Substitutions in an antibody Fv modelled against YbcJ

The target is the ribosome-associated protein YbcJ, an S4-like RNA-binding protein from Desulfofustis.

Target sequence: MEPICKHLRPPHFPTDDQMKEHVVEIGGYPIRLGQFLKHASVVSDGAAAKELIRTHRIEVNGVIETRRGRQLQPGDRVCFDTTCYICR

Starting Fv, with each chain numbered sequentially: VH: EVQLVESGGGLVQPGGSLRLSCAASGFSLSNNYMHWVRQAPGKGLEWVAYINTNNGYTYYADSVKGRFTISADTSKNTAYLQMNSLRAEDTAVYYCAREVFDPYRRTSAMAYWGQGTLVTVSS VL: DIQMTQSPSSLSASVGDRVTITCRASQSILNFLAWYQQKPGKAPKLLIYSASTLQSGVPSRFSGSRSGTDFTLTISSLQPEDFATYYCQQTLSRAGYTFGQGTKVEIK

The two are predicted to dock like this:
């Protein structure tokens, strides 16, 4: 059986409602933004987290965040483009 | 079908102003990154500005900062570029473009472009 | 700003040739690289995003690859409709978007 990605056509970009939200469980606070991005599987390592953060790709509560050491709190909303992650 | 249609280009003297419009159809401007990209005659592409229509955040190329203002009116499904204090080097075809994010590949690109509108700044 | 250095500036090729265009980023941009095709008097058209993902409707003779900060667009067998100018763009930084200077592909 072929892997599912071989059966897929090149993905199309999303339609009109592009925002998606996920709740992410945090085992303990504080958690820093760079660690959160790894925890939520947005990136695989800290170098990628650093690059996304410093290039204005990451917003926290609707504001661009450029510090990977930003501490997050329960209820904070971390967005990577149209995908948002809610700290719980 | 996604379409972007620019308008408002024309001939203007140095120091003058123009307002460009980008009318969108086939999608809602809400929750989008909308861009202006310009191309001087015979030259390459130069990014000008973007707006995040979800939160109203804007960002500008240094060459236009302080002179140009990007905005969006989601009720009219239209983005705008207000261009003030125009200079000869602002002469270009101005494109609007929609940046779209692929959540599967976690990257983005300017997937949709308008046809462009010509701005000529000349005495 | 992230500089995108594209080469060559122009090339001449025959129908059927394999064409390679390169683009180098001045710093890491991960896989955030797009390729656009532009014909005279027309808007750019997205060909490839995420360094190697073909946009829907783009012929399979187009392909993209990445090695570190070096990116390549390849046209495996050039067709008459492929004569155009090609641009790379880093799509990572929202602190200043940048394009390569373009590569004009002409019929020999």
């Amino acid at each position: 059986m072929e892997p599912i990605c071989k059966h897929l056509r090149p993905p199309h970009f999303p339609t009109d409602d592009q925002m998606k939200e996920h709740v992410v469980e945090i085992g303990g606070y504080p958690i820093r933004l760079g660690q959160f991005l790894k925890h939520a599987s947005v990136v695989s390592d800290g170098a990628a987290a650093k690059e996304l953060i410093r290039t204005h790709r990451i917003e926290v509560n609707g504001v661009i965040e450029t510090r990977r050491g930003r501490q997050l709190q329960p209820g904070d909303r971390v967005c990577f483009d149209t995908t948002c992650y809610i700290c719980r | 079908e996604v379409q972007l249609v620019e308008s408002g280009g024309g001939l203007v003297q140095p120091g003058g102003s123009l307002r460009l419009s980008c009318a969108a159809s086939g999608f809602s401007l809400s929750n989008n990154y909308m861009h202006w990209v310009r191309q001087a005659p015979g030259k390459g592409l130069e990014w000008v500005a973007y707006i995040n229509t979800n939160n109203g955040y804007t960002y500008y190329a240094d060459s236009v900062k302080g002179r140009f203002t990007i905005s969006a009116d989601t009720s009219k499904n239209t983005a705008y570029l207000q261009m003030n204090s125009l200079r000869a080097e602002d002469t270009a075809v101005y494109y609007c473009a929609r940046e779209v994010f692929d959540p599967y590949r976690r990257t983005s690109a300017m997937a949709y472009w308008g046809q462009g509108t010509l701005v000529t700044v000349s005495s | 700003d992230i500089q995108m250095t594209q080469s060559p500036s122009s090339l001449s090729a025959s129908v059927g040739d394999r064409v390679t265009i390169t683009c180098r980023a001045s710093q890491s941009i991960l896989n955030f690289l797009a390729w656009y095709q532009q014909k005279p008097g027309k808007a750019p058209k997205l060909l490839i995003y995420s360094a190697s993902t073909l946009q829907s409707g783009v012929p399979s003779r187009f392909s993209g690859s990445r090695s570190g900060t070096d990116f390549t667009l390849t046209i495996s067998s050039l067709q008459p409709e492929d004569f155009a100018t090609y641009y790379c763009q880093q799509t990572l930084s929202r602190a200043g978007y940048t394009f390569g200077q373009g590569t004009k592909v002409e019929i020999k």

All structures and effects described here come from computational prediction, not from measurement.

1. Heavy-chain D102G is predicted to weaken binding greatly. In the starting design, this CDR-H3 aspartate lies against target F13, whereas the variant cannot be placed on the target with confidence. Glycine removes the side chain and frees the backbone, so the cost may come from a looser loop as well as the lost contact. The starting design remains the running best.

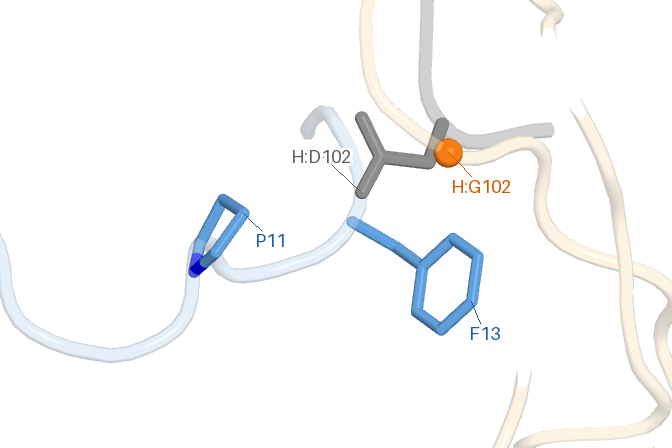
Heavy-chain D102G, overlaid on the earlier pose near target P11 and F13, with the old side chain in gray, the new in orange and target residues in blue. The close-ups each come from a single predicted structure, whose polar contacts are dashed; the text goes by what most predictions agree on, which may be fewer bonds.

2. Heavy-chain N31S, Y33K and Y104D, together with light-chain S93D, are predicted to strengthen binding. The two tyrosines only grazed the target, but their replacements find opposite charges: heavy-chain K33 in CDR-H1 forms a salt bridge with target D81, and heavy-chain D104 in CDR-H3 forms one with target R9. Light-chain D93 in CDR-L3 stays against target T55 and adds a hydrogen bond to target H56, while heavy-chain position 31 remains peripheral. Heavy-chain Y57, R98 and R105 also gain hydrogen bonds to the target backbone. Charge pairing is a plausible source of the gain, although no substitution is isolated. All four are carried forward.

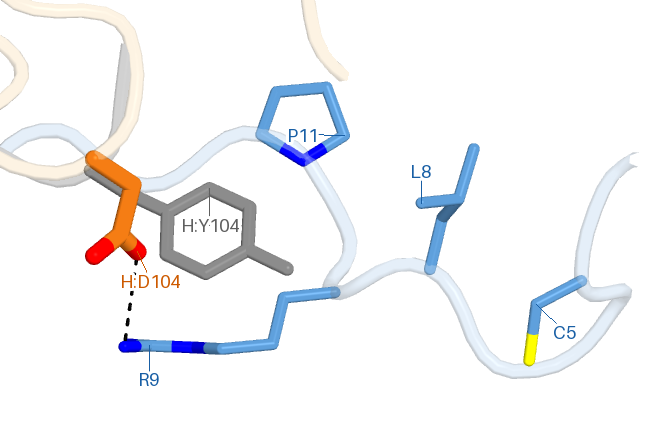
Heavy-chain Y104D with target C5, L8, R9 and P11.

3. With heavy-chain N32S and light-chain Y97F, binding is predicted to strengthen again. Heavy-chain position 32 in CDR-H1 goes from no stable contact to a faint one with target D17, and the nearby heavy-chain S28 backbone gains a hydrogen bond to target D16. Light-chain position 97 in CDR-L3 loses its hydroxyl and with it a hydrogen bond to target R57. These contacts do not clearly account for the gain. The variant becomes the running best.

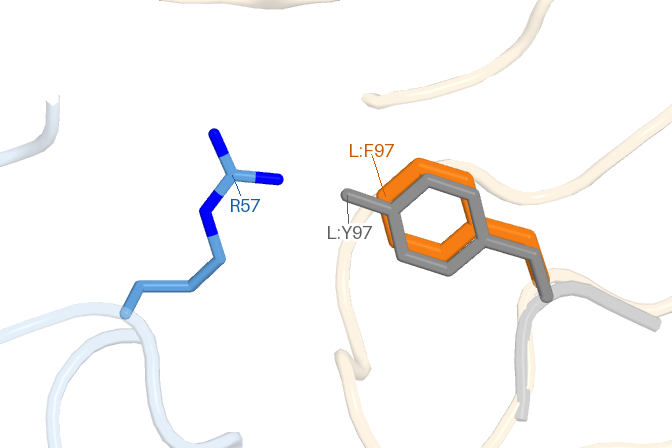
Light-chain Y97F beside target R57.

4. Combining heavy-chain Y57H with light-chain D93L is predicted to weaken binding sharply. No reliable pose emerges. In the running best, heavy-chain Y57 in CDR-H2 rests on target I64 and hydrogen-bonds to its backbone, and light-chain D93 hydrogen-bonds to target H56. Histidine has a shorter reach than tyrosine, and a leucine side chain cannot form hydrogen bonds, so either could be responsible. Neither is kept.

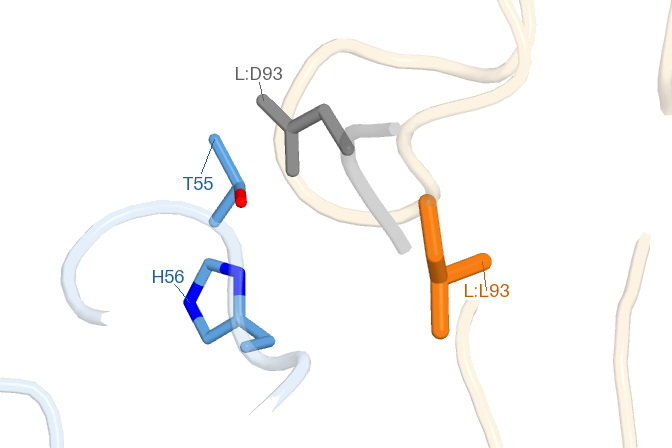
Light-chain D93L, overlaid on the earlier pose, with target T55 and H56.

5. Heavy-chain V100I and F101D bring a large predicted weakening of binding. The original CDR-H3 pair packs against the target, valine on F13 and phenylalanine on F80 and D81, and the variant has no dependable placement. Aspartate would remove an aromatic surface and bring a negative charge near target D81. That seems the harsher change, but the extra bulk of isoleucine may also matter. The running best is unchanged.

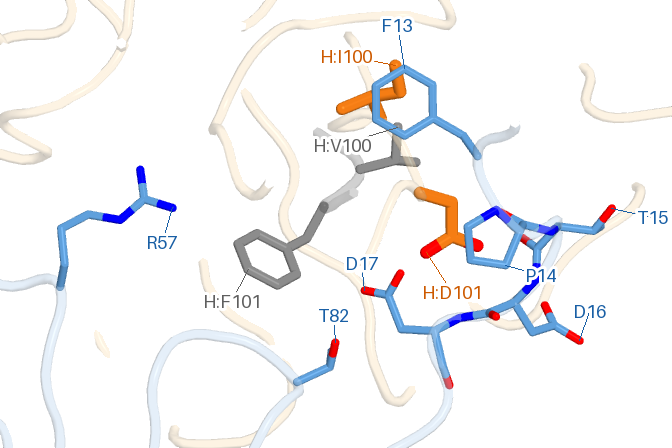
Heavy-chain V100I and F101D, overlaid on the earlier pose, with target residues including F13, D17 and R57.

6. On its own, heavy-chain Y57R is predicted to weaken binding greatly. The arginine still touches target I64 and gains a salt bridge with target E59, while the hydrogen bond to the target backbone moves from I64 to G62. These favorable-looking contacts do not explain the loss. Possibly the rigid tyrosine ring fits this surface better than a flexible, charged chain that is costly to remove from water. Tyrosine is retained.

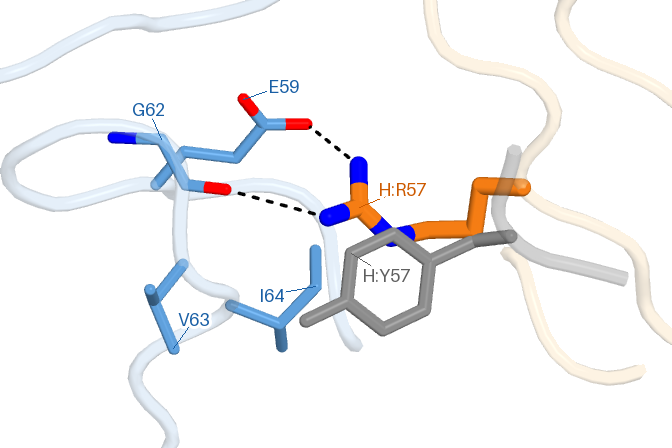
Heavy-chain Y57R with target E59, G62, V63 and I64.

7. The reversion heavy-chain S31N leaves predicted binding essentially unchanged. Serine and asparagine both merely brush target D17, which suggests that this position contributed little to variant 2. The running best keeps serine.

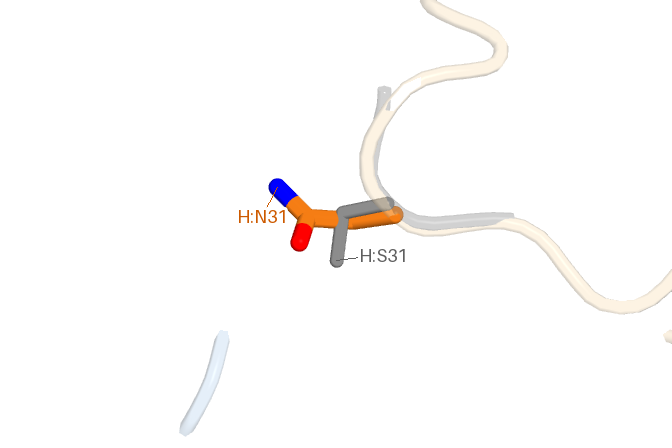
Heavy-chain S31N, with no target residue close enough to be drawn.

8. Heavy-chain V100A is predicted to weaken binding severely. Valine packs on target F13, and with alanine the complex is no longer confidently modelled. Trimming the branched side chain may leave a gap beside that ring or deprive CDR-H3 of support. Variant 5 hints that larger is no better, though it carried a second substitution. Valine stays.

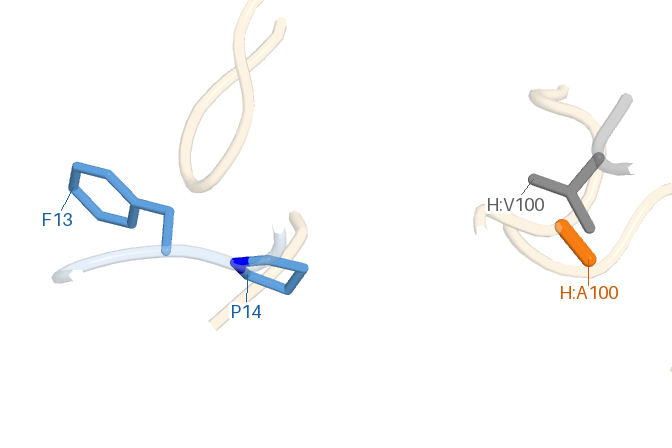
Heavy-chain V100A with target F13 and P14.

9. Binding is predicted to weaken when heavy-chain G26M is paired with heavy-chain Y59L. Methionine in CDR-H1 loses the marginal contact that glycine had with target T15 and D16, while leucine in CDR-H2 still touches target H56, as tyrosine did. Heavy-chain N52 gains a hydrogen bond to target E59, but the salt bridge from heavy-chain K33 to target D81 and the hydrogen bond from heavy-chain Y57 to the target I64 backbone disappear. These indirect losses may explain the result. Both substitutions are dropped.

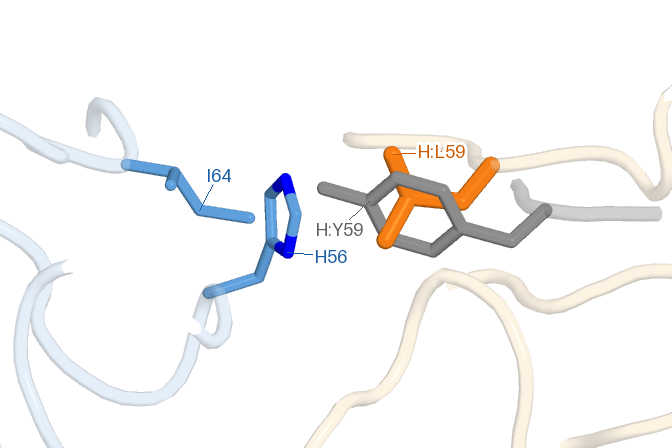
Heavy-chain Y59L with target H56 and I64.

10. Light-chain L30I with light-chain F32S is predicted to weaken binding by a wide margin. In the running best, these CDR-L1 residues cover a target helix and its surroundings, leucine on A48 and E51 and phenylalanine on L52 and R57. Isoleucine hardly reaches its partners, and serine makes no lasting contact. The lost packing is a likely cause, though the two effects cannot be separated. Neither is carried forward.

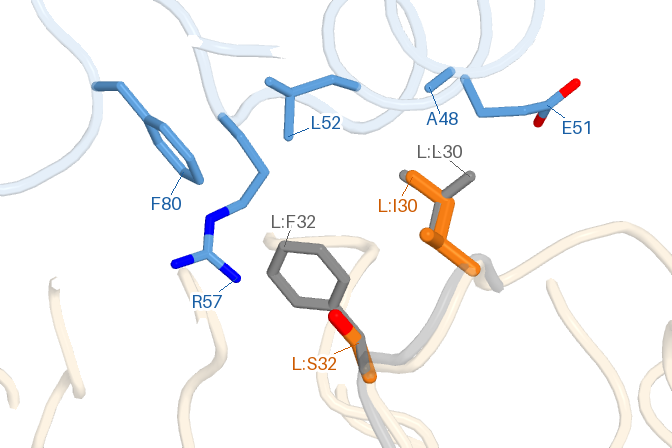
Light-chain L30I and F32S with target A48, E51, L52, R57 and F80.

11. For heavy-chain Y57S, F101M and A111V plus light-chain T91W, the prediction is much weaker binding. The variant finds no convincing pose. It removes the rings that rest on target I64 and F80, enlarges an alanine lying against target F13, and places tryptophan where the light-chain backbone hydrogen-bonds to target R57. Lost packing and crowding are both possible, and the running best stands.

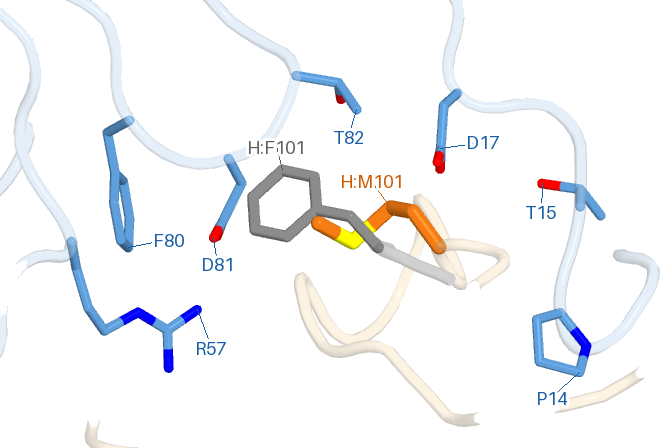
Heavy-chain F101M with target residues including R57, F80 and D81.

12. The framework substitution light-chain Y49K has little predicted effect on binding. Tyrosine packs on target P11 and F13, whereas lysine has no steady partner. The pose shifts, and heavy-chain V100 and D102 also leave target F13. The contacts do not explain this tolerance, but it suggests that variants 1 and 8 lost more than contact with that ring, perhaps loop shape. The substitution is not adopted.

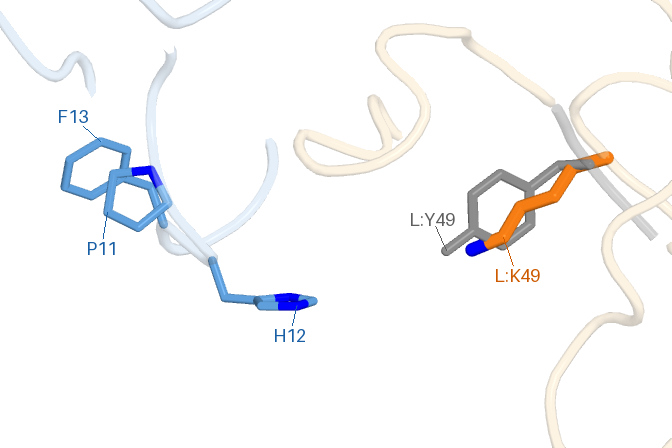
Light-chain Y49K with target P11, H12 and F13.

13. Light-chain A95R is predicted to strengthen binding. This CDR-L3 alanine scarcely reached target H56, whereas arginine packs against it and hydrogen-bonds to the backbone of target R54. Heavy-chain Y59 gains a hydrogen bond to target H56 as light-chain D93 loses its own. The longer reach apparently outweighs any repulsion from the positive side chain of target R54. This variant is the new running best.

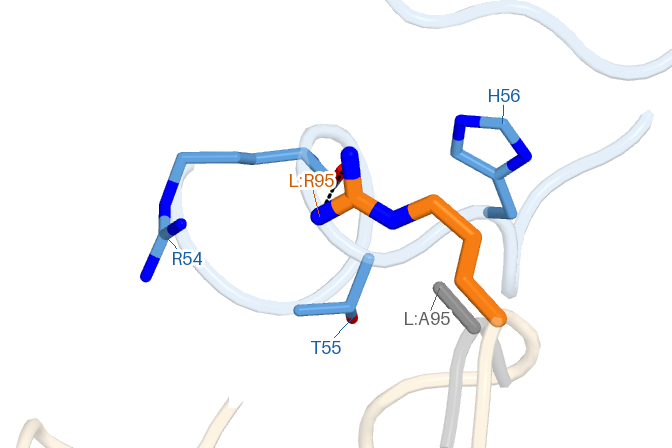
Light-chain A95R with target R54, T55 and H56.

14. Predicted binding holds about level with heavy-chain F101Y and A109M in CDR-H3. Tyrosine preserves the packing of phenylalanine on target F80 and D81, consistent with a preference for a ring here. Methionine gives up the contact that alanine made with target F13, while heavy-chain S108 gains a hydrogen bond to target D81. Gains and losses may offset one another, and neither substitution is kept.

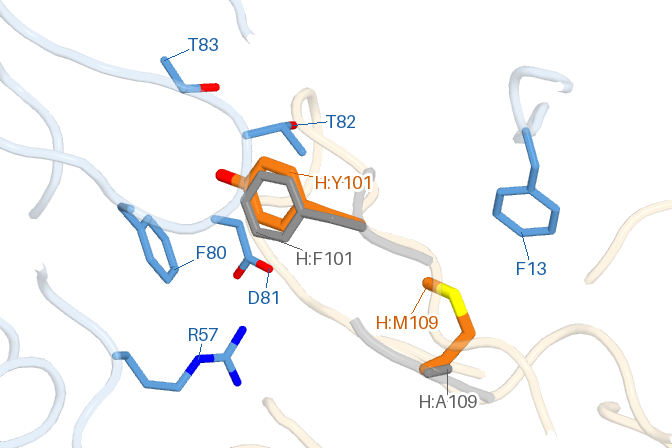
Heavy-chain F101Y and A109M with target residues including F13, F80 and D81.

15. Heavy-chain Y59T is predicted to weaken binding. Tyrosine both packs on and hydrogen-bonds to target H56, which threonine appears too short to reach. Heavy-chain Y57 takes over these contacts but loses its hydrogen bond to the target I64 backbone, and light-chain R95 loses its bond to the target R54 backbone. Heavy-chain Y57 lost the same bond in variant 9, so tyrosine at 59 may help position its neighbor. It is retained.

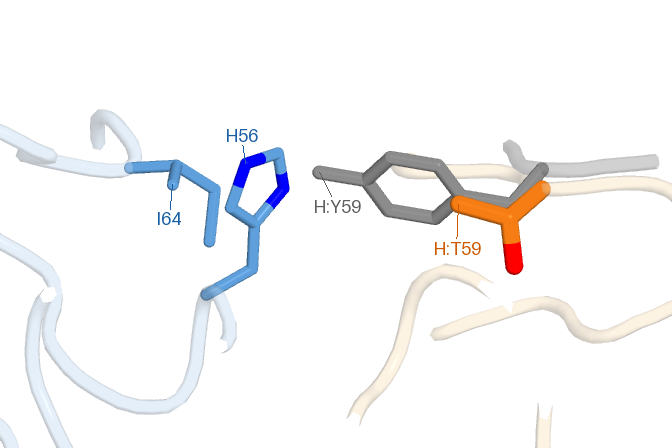
Heavy-chain Y59T with target H56 and I64.

16. Together, heavy-chain R106G and light-chain D93S are predicted to weaken binding drastically. No trustworthy pose remains. The CDR-H3 arginine hydrogen-bonds to the backbone of target S41 and V42 and packs on target V42 and F80, a role that glycine cannot fill. Light-chain serine at 93 lay against target T55 in the starting design, as aspartate does in the running best, so losing the arginine is the likelier cause, though it is not tested alone. The pair is discarded.

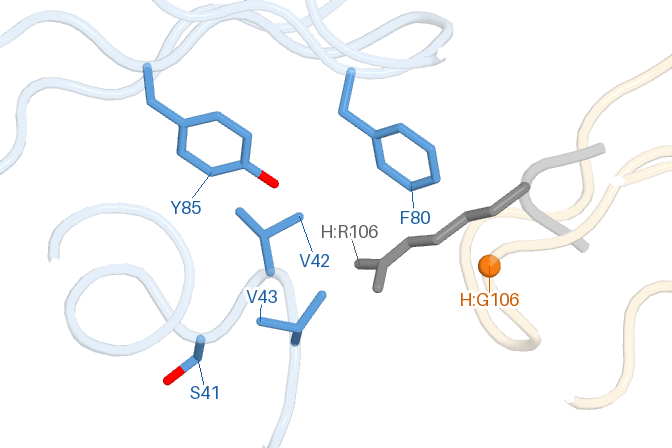
Heavy-chain R106G with target S41, V42, V43, F80 and Y85.

Variant 13 is the best design overall, with a confidently modelled interface and much stronger predicted binding than the start. It carries heavy-chain N31S, N32S, Y33K and Y104D and light-chain S93D, Y97F and A95R.

Final sequence: VH: EVQLVESGGGLVQPGGSLRLSCAASGFSLSSSKMHWVRQAPGKGLEWVAYINTNNGYTYYADSVKGRFTISADTSKNTAYLQMNSLRAEDTAVYYCAREVFDPDRRTSAMAYWGQGTLVTVSS VL: DIQMTQSPSSLSASVGDRVTITCRASQSILNFLAWYQQKPGKAPKLLIYSASTLQSGVPSRFSGSRSGTDFTLTISSLQPEDFATYYCQQTLDRRGFTFGQGTKVEIK

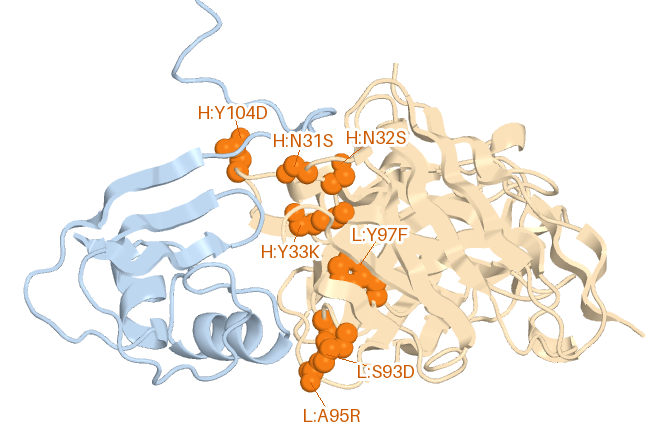
The whole final complex, with the target in pale blue, the Fv in pale orange and side chains that differ from the start as orange spheres.

The predictions favor a binder whose CDR-H3 spans target F13 and F80, with heavy-chain valine at 100, an aromatic ring at 101, aspartate at 102 and arginine at 106 reaching the backbone of target S41 and V42. They favor heavy-chain tyrosines at 57 and 59 against target I64 and H56, and light-chain leucine at 30 and phenylalanine at 32 on the target helix around L52. Light-chain arginine at 95 adds a hydrogen bond to the target R54 backbone. Heavy-chain K33 and D104 complement target D81 and R9, although their benefit was seen only in combination with other substitutions. Heavy-chain position 31 and light-chain position 49 tolerate the changes tried. The changes to avoid are shrinking heavy-chain V100, introducing glycine at CDR-H3 contact positions, and replacing the well-seated rings of CDR-H2, CDR-H3 and CDR-L1 with smaller or charged side chains, even when a new salt bridge results.